The starting design is a 71-residue minibinder that lays three helices against YsgA, a putative tRNA/rRNA methyltransferase from Bacillota. All structures and outcomes here are computed, and none is measured.

Target: MKITSLTNAKVKQWSKYKEKKYREIDKKFLIEGEHLLQEAHKEGLIECVISVEENTSWDMYEHYEITSDIMKKLSSSVSGSNIMALCHYSEQKETYGKKIIILDDVQDPGNLGTIIRSALSFGYDSIILSKGCADVYNEKVIRSTQGACFHIPVFRKDLQEVLTDFKQQGIAVYGTALKNAIDLQELKVKTPYAFVFGNEGQGVSQGILNRCDKLVKIEMETFESLNVAVAAGICMYTCNH

Starting design: GLTREERFEARVKSFAPDLRAFQEQQFDEQERENPNMGPEERERFERRREMALDDDEIRDLARLIVEAAGL

Predicted structure:
């Protein structure tokens, strides 16, 4: 199907998915580029393919051929893309596993993306986001993960409810903090467990810290605070060595 | 002798293999803990393994860790 008008109903619909509000209402999001389409395809997430030129690699999907002007309106990429897909949100069974990352209001897409890729690579089973975190279906987050976000369960939950559930299940929760915390090097973990990392400026909220089984800190020689994605990487690496 | 930057890069180069080995160990452990994976579970596991950090990303993370933790 060819679409040439910027005012076409489909183009208007797709344009709305730049905003979280509309993604959440329809449970849909956009991705750009061949690599991300391949990763979304592997997980069965693609609804339709949108391209400037005909693309036979994706002819198993409903296909919309659009003009370069329409692609420019839809794309968030600086260099431009010739292909996009409309995707459905992942329908993942809520099983958290044995090694869990909890993020309390992590708002930077780059930090979130780095944490997601590190968690997947270091054997973590799931990621739980507070409602204040960056949206995992945000295009910058998806690009930052290079598609890894399609391959590890990522849930958005009320953290107080999660911590109640984890206490009942015997899942230990370790919060990162600067005060009243043991050195990370002294922490000995036993699965199942979760680490909690917090907001780039504020850290983990006090209400969540009060619910953690132990608080841990990373000793720093020269700086008071550590980038949250780096802190997560250090915690994930250190606890299994 | 080596500059400060050259010594830093040498530490990163020395640490990056440890991170790569750690990543591989985590996937090997997951496989051993689930020996009865069905075909669909196996396919998902292999996809996750394929999405692991590549050599450049391991080196980048190693750089951040060495800088922050002084390893």
């Amino acid at each position: 199907m060819k679409i040439t008008s910027l005012t076409n109903a489909k183009v208007k619909q797709w344009s709305k998915y730049k905003e979280k509000k509309y993604r959440e209402i329809d449970k849909k999001f956009l991705i750009e580029g061949e690599h991300l389409l391949q990763e979304a395809h592997k997980e069965g997430l693609i609804e339709c393919v949108i391209s400037v030129e005909e693309n036979t690699s994706w002819d198993m999907y409903e296909h919309y051929e659009i003009t370069s002007d329409i692609m420019k309106k839809l794309s968030s990429s600086v260099s431009g893309s010739n292909i996009m897909a409309l995707c459905h949100y992942s329908e993942q069974k809520e099983t958290y596993g044995k090694k869990i990352i909890i993020l309390d209001d992590v708002q930077d897409p780059g930090n979130l993306g780095t944490i997601i890729r590190s968690a997947l690579s270091f054997g973590y089973d799931s990621i739980i986001l507070s409602k204040g975190c960056a949206d995992v279906y945000n295009e910058k987050v998806i690009r930052s993960t290079q598609g890894a976000c399609f391959h590890i369960p990522v849930f958005r939950k009320d953290l107080q409810e999660v911590l109640t559930d984890f206490k009942q299940q015997g899942i230990a929760v370790y919060g990162t903090a600067l005060k009243n915390a043991i050195d990370l090097q002294e922490l000995k973990v036993k699965t199942p467990y979760a680490f909690v990392f917090g907001n780039e400026g504020q850290g983990v909220s006090q209400g969540i810290l009060n619910r953690c089984d132990k608080l841990v800190k990373i000793e720093m020689e020269t700086f008071e605070s550590l980038n949250v994605a780096v802190a997560a990487g250090i915690c994930m690496y250190t606890c299994n060595h | 002798g080596l500059t400060r930057e050259e010594r830093f890069e040498a530490r990163v180069k020395s640490f990056a293999p440890d991170l790569r080995a750690f990543q591989e160990q985590q996937f090997d452990e997951q496989e051993r803990e689930n020996p009865n994976m069905g075909p669909e579970e196996r396919e998902r596991f292999e996809r996750r393994r394929e999405m692991a950090l590549d050599d450049d990303e391991i080196r980048d993370l190693a750089r951040l860790i060495v800088e922050a933790a002084g390893l």

The binder's first helix sets Phe15, Leu19 and Phe22 against a patch formed by target Phe122 and Tyr237. Its second helix runs past target Lys42, Glu43, Leu120 and His151. Its third adds hydrophobic contacts and a salt bridge from Glu57 to target Arg117. Every mutation is made in the binder, and each variant is compared with the running best, initially this design.

Would you expect Q23S to destabilise the complex? No, the complex is likely stabilised. In the first helix, Gln23 hydrogen-bonds to target Ser121. The shorter serine bonds to that residue's backbone and also touches target Phe122, while the backbone of binder Met51 and Ala52 gains hydrogen bonds to target Arg117. A small polar side chain may let the binder settle closer. This variant becomes the running best.

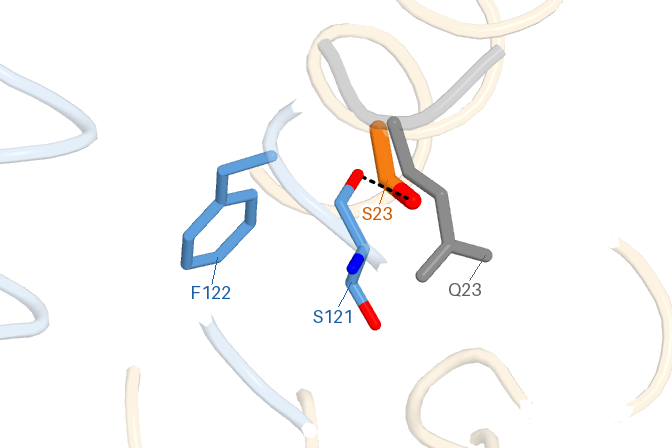
Q23S beside target Ser121 and Phe122, with the old side chain gray, the new one orange and target residues blue. These views use one predicted model apiece and draw its polar contacts as dashes; the discussion ignores those that don't recur across predictions.

What consequence is R47N predicted to have for binding? Modelled binding becomes much stronger. In the second helix, Arg47 forms a salt bridge with target Glu43 and lies against target Lys42 and His151. Asparagine keeps these neighbours and swaps the salt bridge for a hydrogen bond. A compact, neutral amide plausibly suits a site with opposite charges side by side. The newly gained backbone bonds to Arg117 disappear, so they seem dispensable. R47N is carried forward.

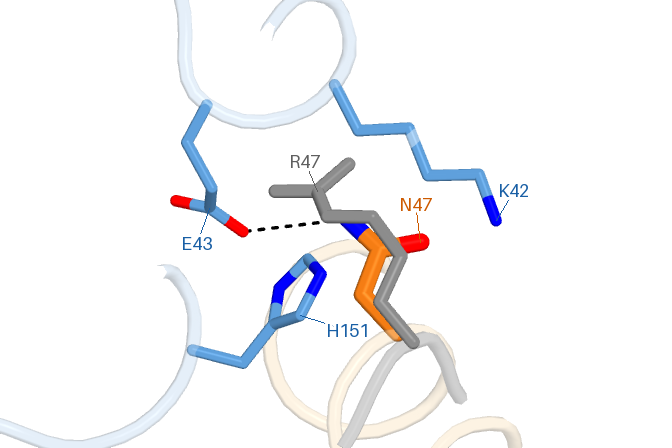
R47N with target Lys42, Glu43 and His151.

Is S23D likely to make the binder stickier toward the target? No, it is likely far less sticky. Ser23 bonds to the backbone of target Ser121 and touches Phe122, but with aspartate the binder cannot be placed reliably, so there are no new contacts to read. One possibility is that this snug site strips water from the negative charge without offering it a partner. Ser23 stays.

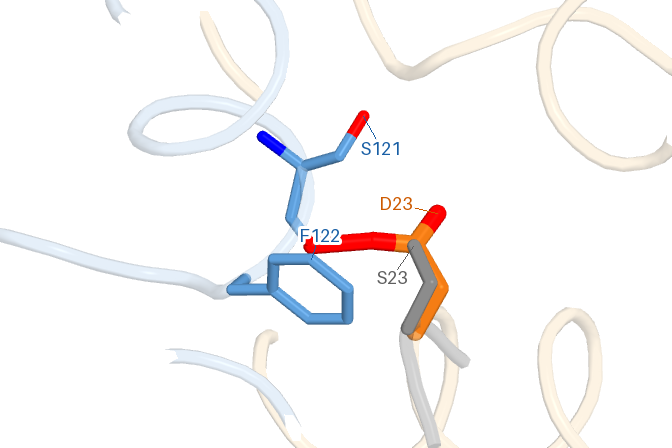
S23D with target Ser121 and Phe122.

How would you rate A52P: helps, hurts or neutral? It is predicted to hurt badly. Ala52, in the second helix, rests against target Ser121. Pro52 instead makes a backbone hydrogen bond to target Arg117, and contacts shift elsewhere, with binder Phe22, Gln26 and Phe27 each losing a neighbour. Proline lacks the amide hydrogen used in helical bonding, so it may distort the binder. Ala52 is retained.

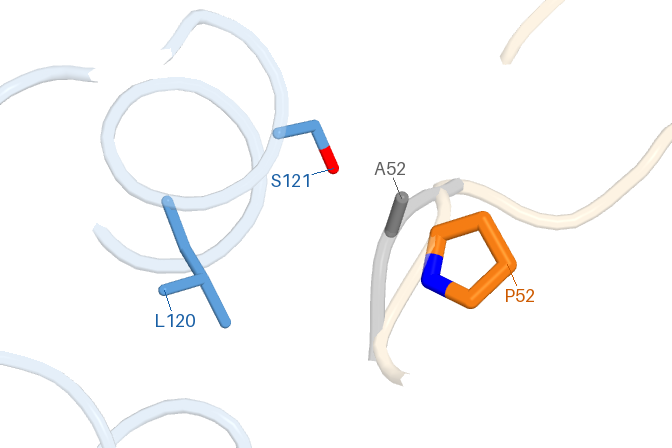
A52P with target Leu120 and Ser121.

Would you expect F15I to destabilise the complex? Yes, and the predicted loss is large. Phe15, in the first helix, lies against target Tyr237, whereas isoleucine holds no lasting contact with the target. Both are hydrophobic, but the shorter, branched side chain probably cannot replace a broad aromatic face. The running best is unchanged.

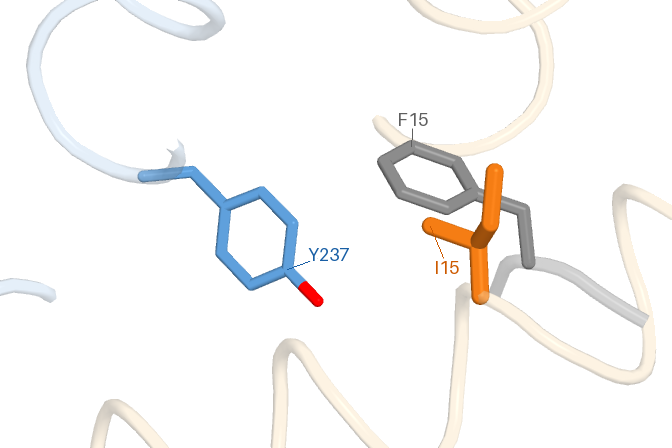
F15I with target Tyr237.

What does F22H/A69L do to predicted binding? The model has it growing stronger. In the first helix, Phe22 touches target Phe122, Met236, Tyr237, Asn240 and His241. Histidine gives up Met236 and Tyr237 but adds a hydrogen bond to the backbone of Asn240. In the third helix, Ala69 only grazes target Ile234, while leucine reaches both Ile234 and Tyr237. A polar ring suits a polar rim and leucine suits a hydrophobic surface, but neither mutation is tested alone, so the credit cannot be divided. Both join the running best.

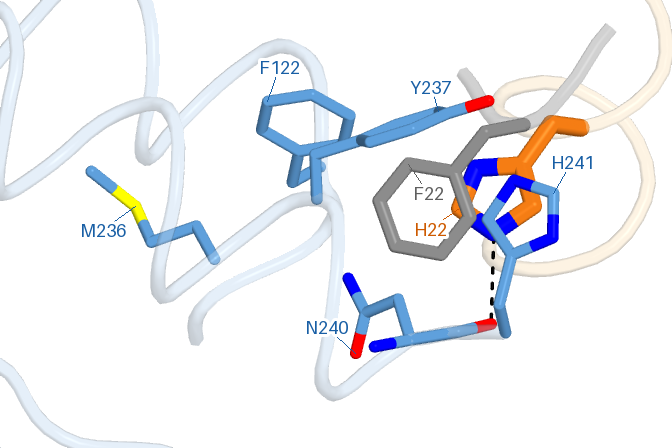
F22H with target Phe122, Met236, Tyr237, Asn240 and His241.

Is N47R likely to make the binder stickier? No, it is expected to be much less sticky. Asn47 now hydrogen-bonds to both target Glu43 and the backbone of target Lys42. Restoring arginine recovers the salt bridge but loses that backbone bond, and binder His22 loses its bond to target Asn240. This agrees with the earlier swap: fit seems to matter more here than charge pairing. Asn47 stays.

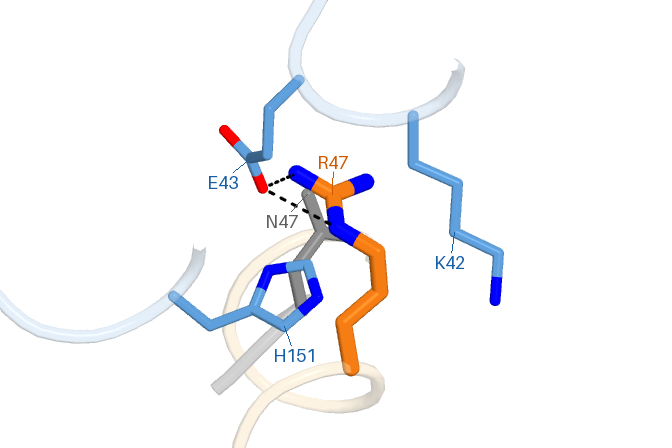
N47R with target Lys42, Glu43 and His151.

Does M51A help, hurt or make no difference? It is predicted to be about neutral. Met51, in the second helix, spreads across target Leu120, Gln146, Gly147, Ala148 and His151, and alanine keeps only His151. A new backbone hydrogen bond from binder Ala52 to target Ser121 may compensate, or the methionine may contribute less than its reach suggests. The running best keeps Met51.

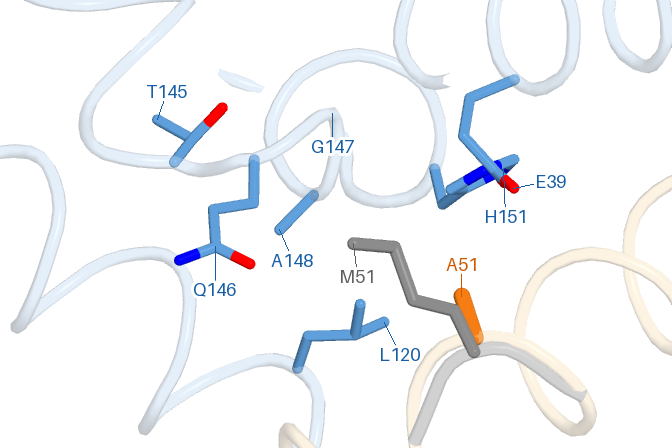
M51A with target Leu120, Gln146, Gly147, Ala148 and His151 among the surrounding residues.

Would you expect Q26R to destabilise the complex? Yes, it is likely destabilised. Gln26, in the first helix, hydrogen-bonds to target Lys99 and touches Phe122 and Asn240. Arginine gains a hydrogen bond to Asn240 but loses the one to Lys99 and puts a positive charge beside that lysine. The lost bond and the repulsion probably outweigh the gain. Gln26 is kept.

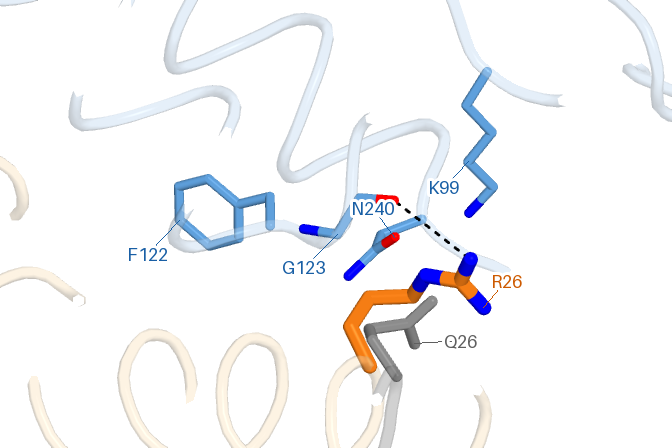
Q26R with target Lys99, Phe122, Gly123 and Asn240.

What consequence does E9A/L53M have for modelled binding? Essentially none is predicted. Neither position 9 in the first helix nor position 53 in the second stays in touch with the target, before or after mutation. Leu53 does meet the target in the starting design, but no longer in the running best. With only minor shifts around binder Met51 and Ala52, the interface is much as it was, and neither mutation is adopted.

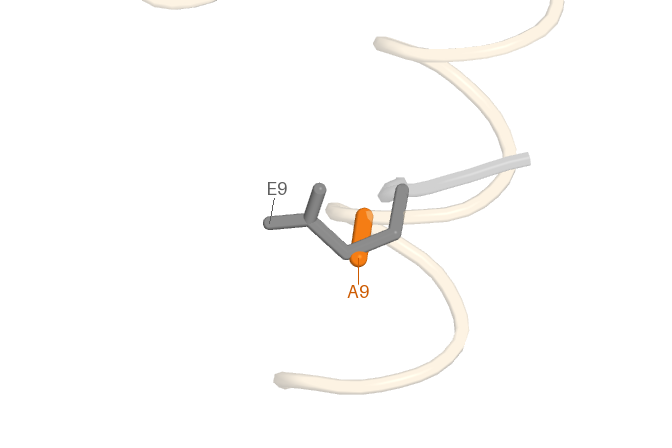
E9A, with no target residue near enough to be drawn.

Is Q26H likely to make the binder stickier? No, it is likely far less sticky. Histidine touches target Phe122 and Gly123 but loses glutamine's hydrogen bond to Lys99. Binder His22 and Gln30 also lose their bonds to the backbone of target Asn240 and Gly123, respectively. Both replacements at position 26 break the Lys99 bond, which suggests that glutamine's reach and hydrogen-bond-accepting oxygen matter. Gln26 again stays.

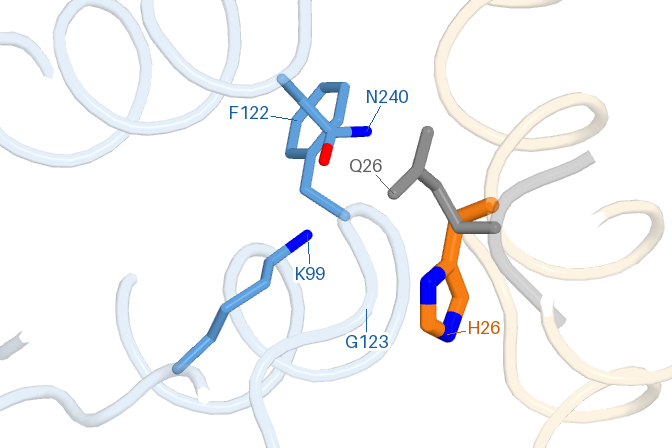
Q26H with target Lys99, Phe122, Gly123 and Asn240.

How would you rate E57L: helpful, harmful or neutral? The prediction is that it hurts. Glu57, in the third helix, forms a salt bridge with target Arg117. Leucine still touches the arginine but cannot pair with its charge, and binder Leu61 loses contact with target Phe122. Here the charge pairing appears to be worth keeping, and Glu57 remains.

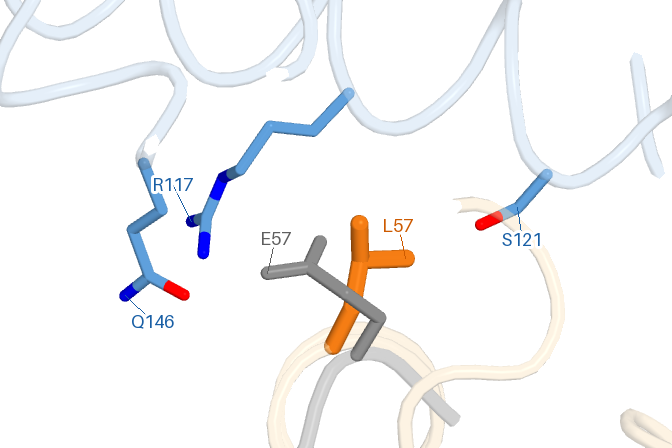
E57L with target Arg117, Ser121 and Gln146.

Would you expect N47D to destabilise the complex? Yes, it is likely destabilised a great deal. Aspartate is nearly the same shape as asparagine, but lacks the amide group that can donate hydrogen bonds. The bonds to target Glu43 and the Lys42 backbone vanish, and a negative charge now sits close to Glu43. Taken with the arginine results, this points to a need for a short, neutral donor. Asn47 is retained.

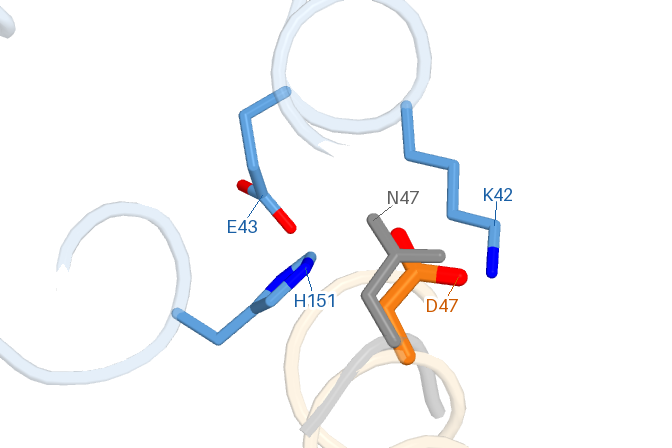
N47D with target Lys42, Glu43 and His151.

What does E43A do to predicted binding? It leaves it about unchanged. This is the binder's own Glu43, in the second helix, distinct from the target residue of the same number. It only brushes target Lys42, and alanine makes no persistent contact, so there is apparently little to lose. The mutation is not carried forward.

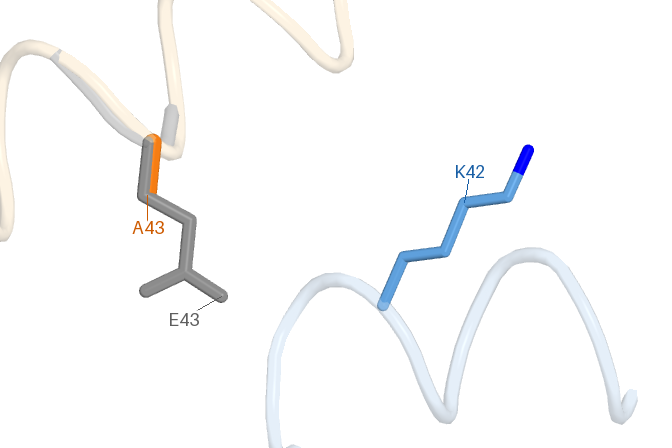
Binder mutation E43A with target Lys42.

Is F15R likely to make the binder stickier? No, it is expected to be far less sticky. Arginine touches target Tyr237, as phenylalanine does, and even hydrogen-bonds to it. However, binder Leu19 loses contact with target Phe122, and His22 loses its bond to Asn240. Since isoleucine also fares poorly, the aromatic ring itself may be what seats this helix. Phe15 stays.

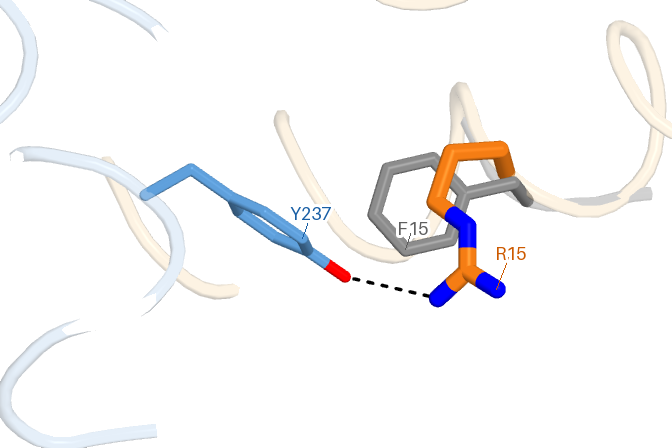
F15R with target Tyr237, the old binder superimposed on the new pose.

The overall best design carries F22H/Q23S/R47N/A69L. It is predicted to bind far better than the start, and its interface is modelled with confidence.

Final design: GLTREERFEARVKSFAPDLRAHSEQQFDEQERENPNMGPEERERFENRREMALDDDEIRDLARLIVEALGL

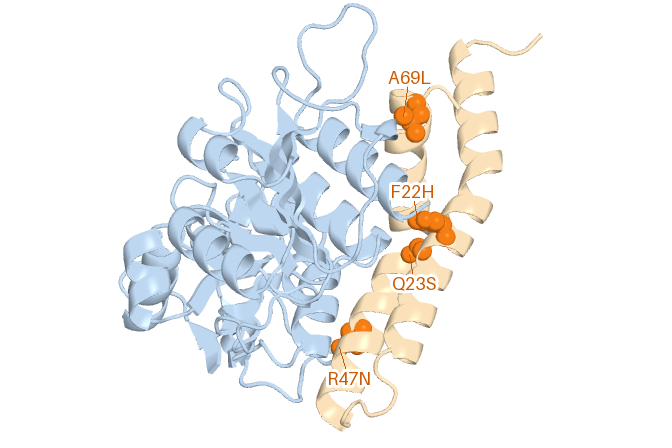
The whole final complex, with the target pale blue, the binder pale orange and side chains that differ from the start as orange spheres.

For this target, the predictions favor a hydrophobic centre with well-matched polar groups around it. Binder Phe15 supplies an aromatic ring against target Tyr237, supported by Leu19, Leu61 and Ile65 on the surrounding patch, though those three are never varied. His22 and Leu69 are favored as a pair. Position 23 prefers a small, neutral serine at the backbone of target Ser121, and position 26 a glutamine that reaches target Lys99. Position 47 prefers asparagine beside target Lys42 and Glu43, and position 57 an acidic partner for target Arg117.

Binder positions 9, 43, 51 and 53 tolerate the mutations tried. The predictions argue against replacing the ring at 15, aspartate at 23, arginine or histidine at 26, either charge at 47, proline at 52 and trading the salt bridge at 57 for a hydrophobic contact.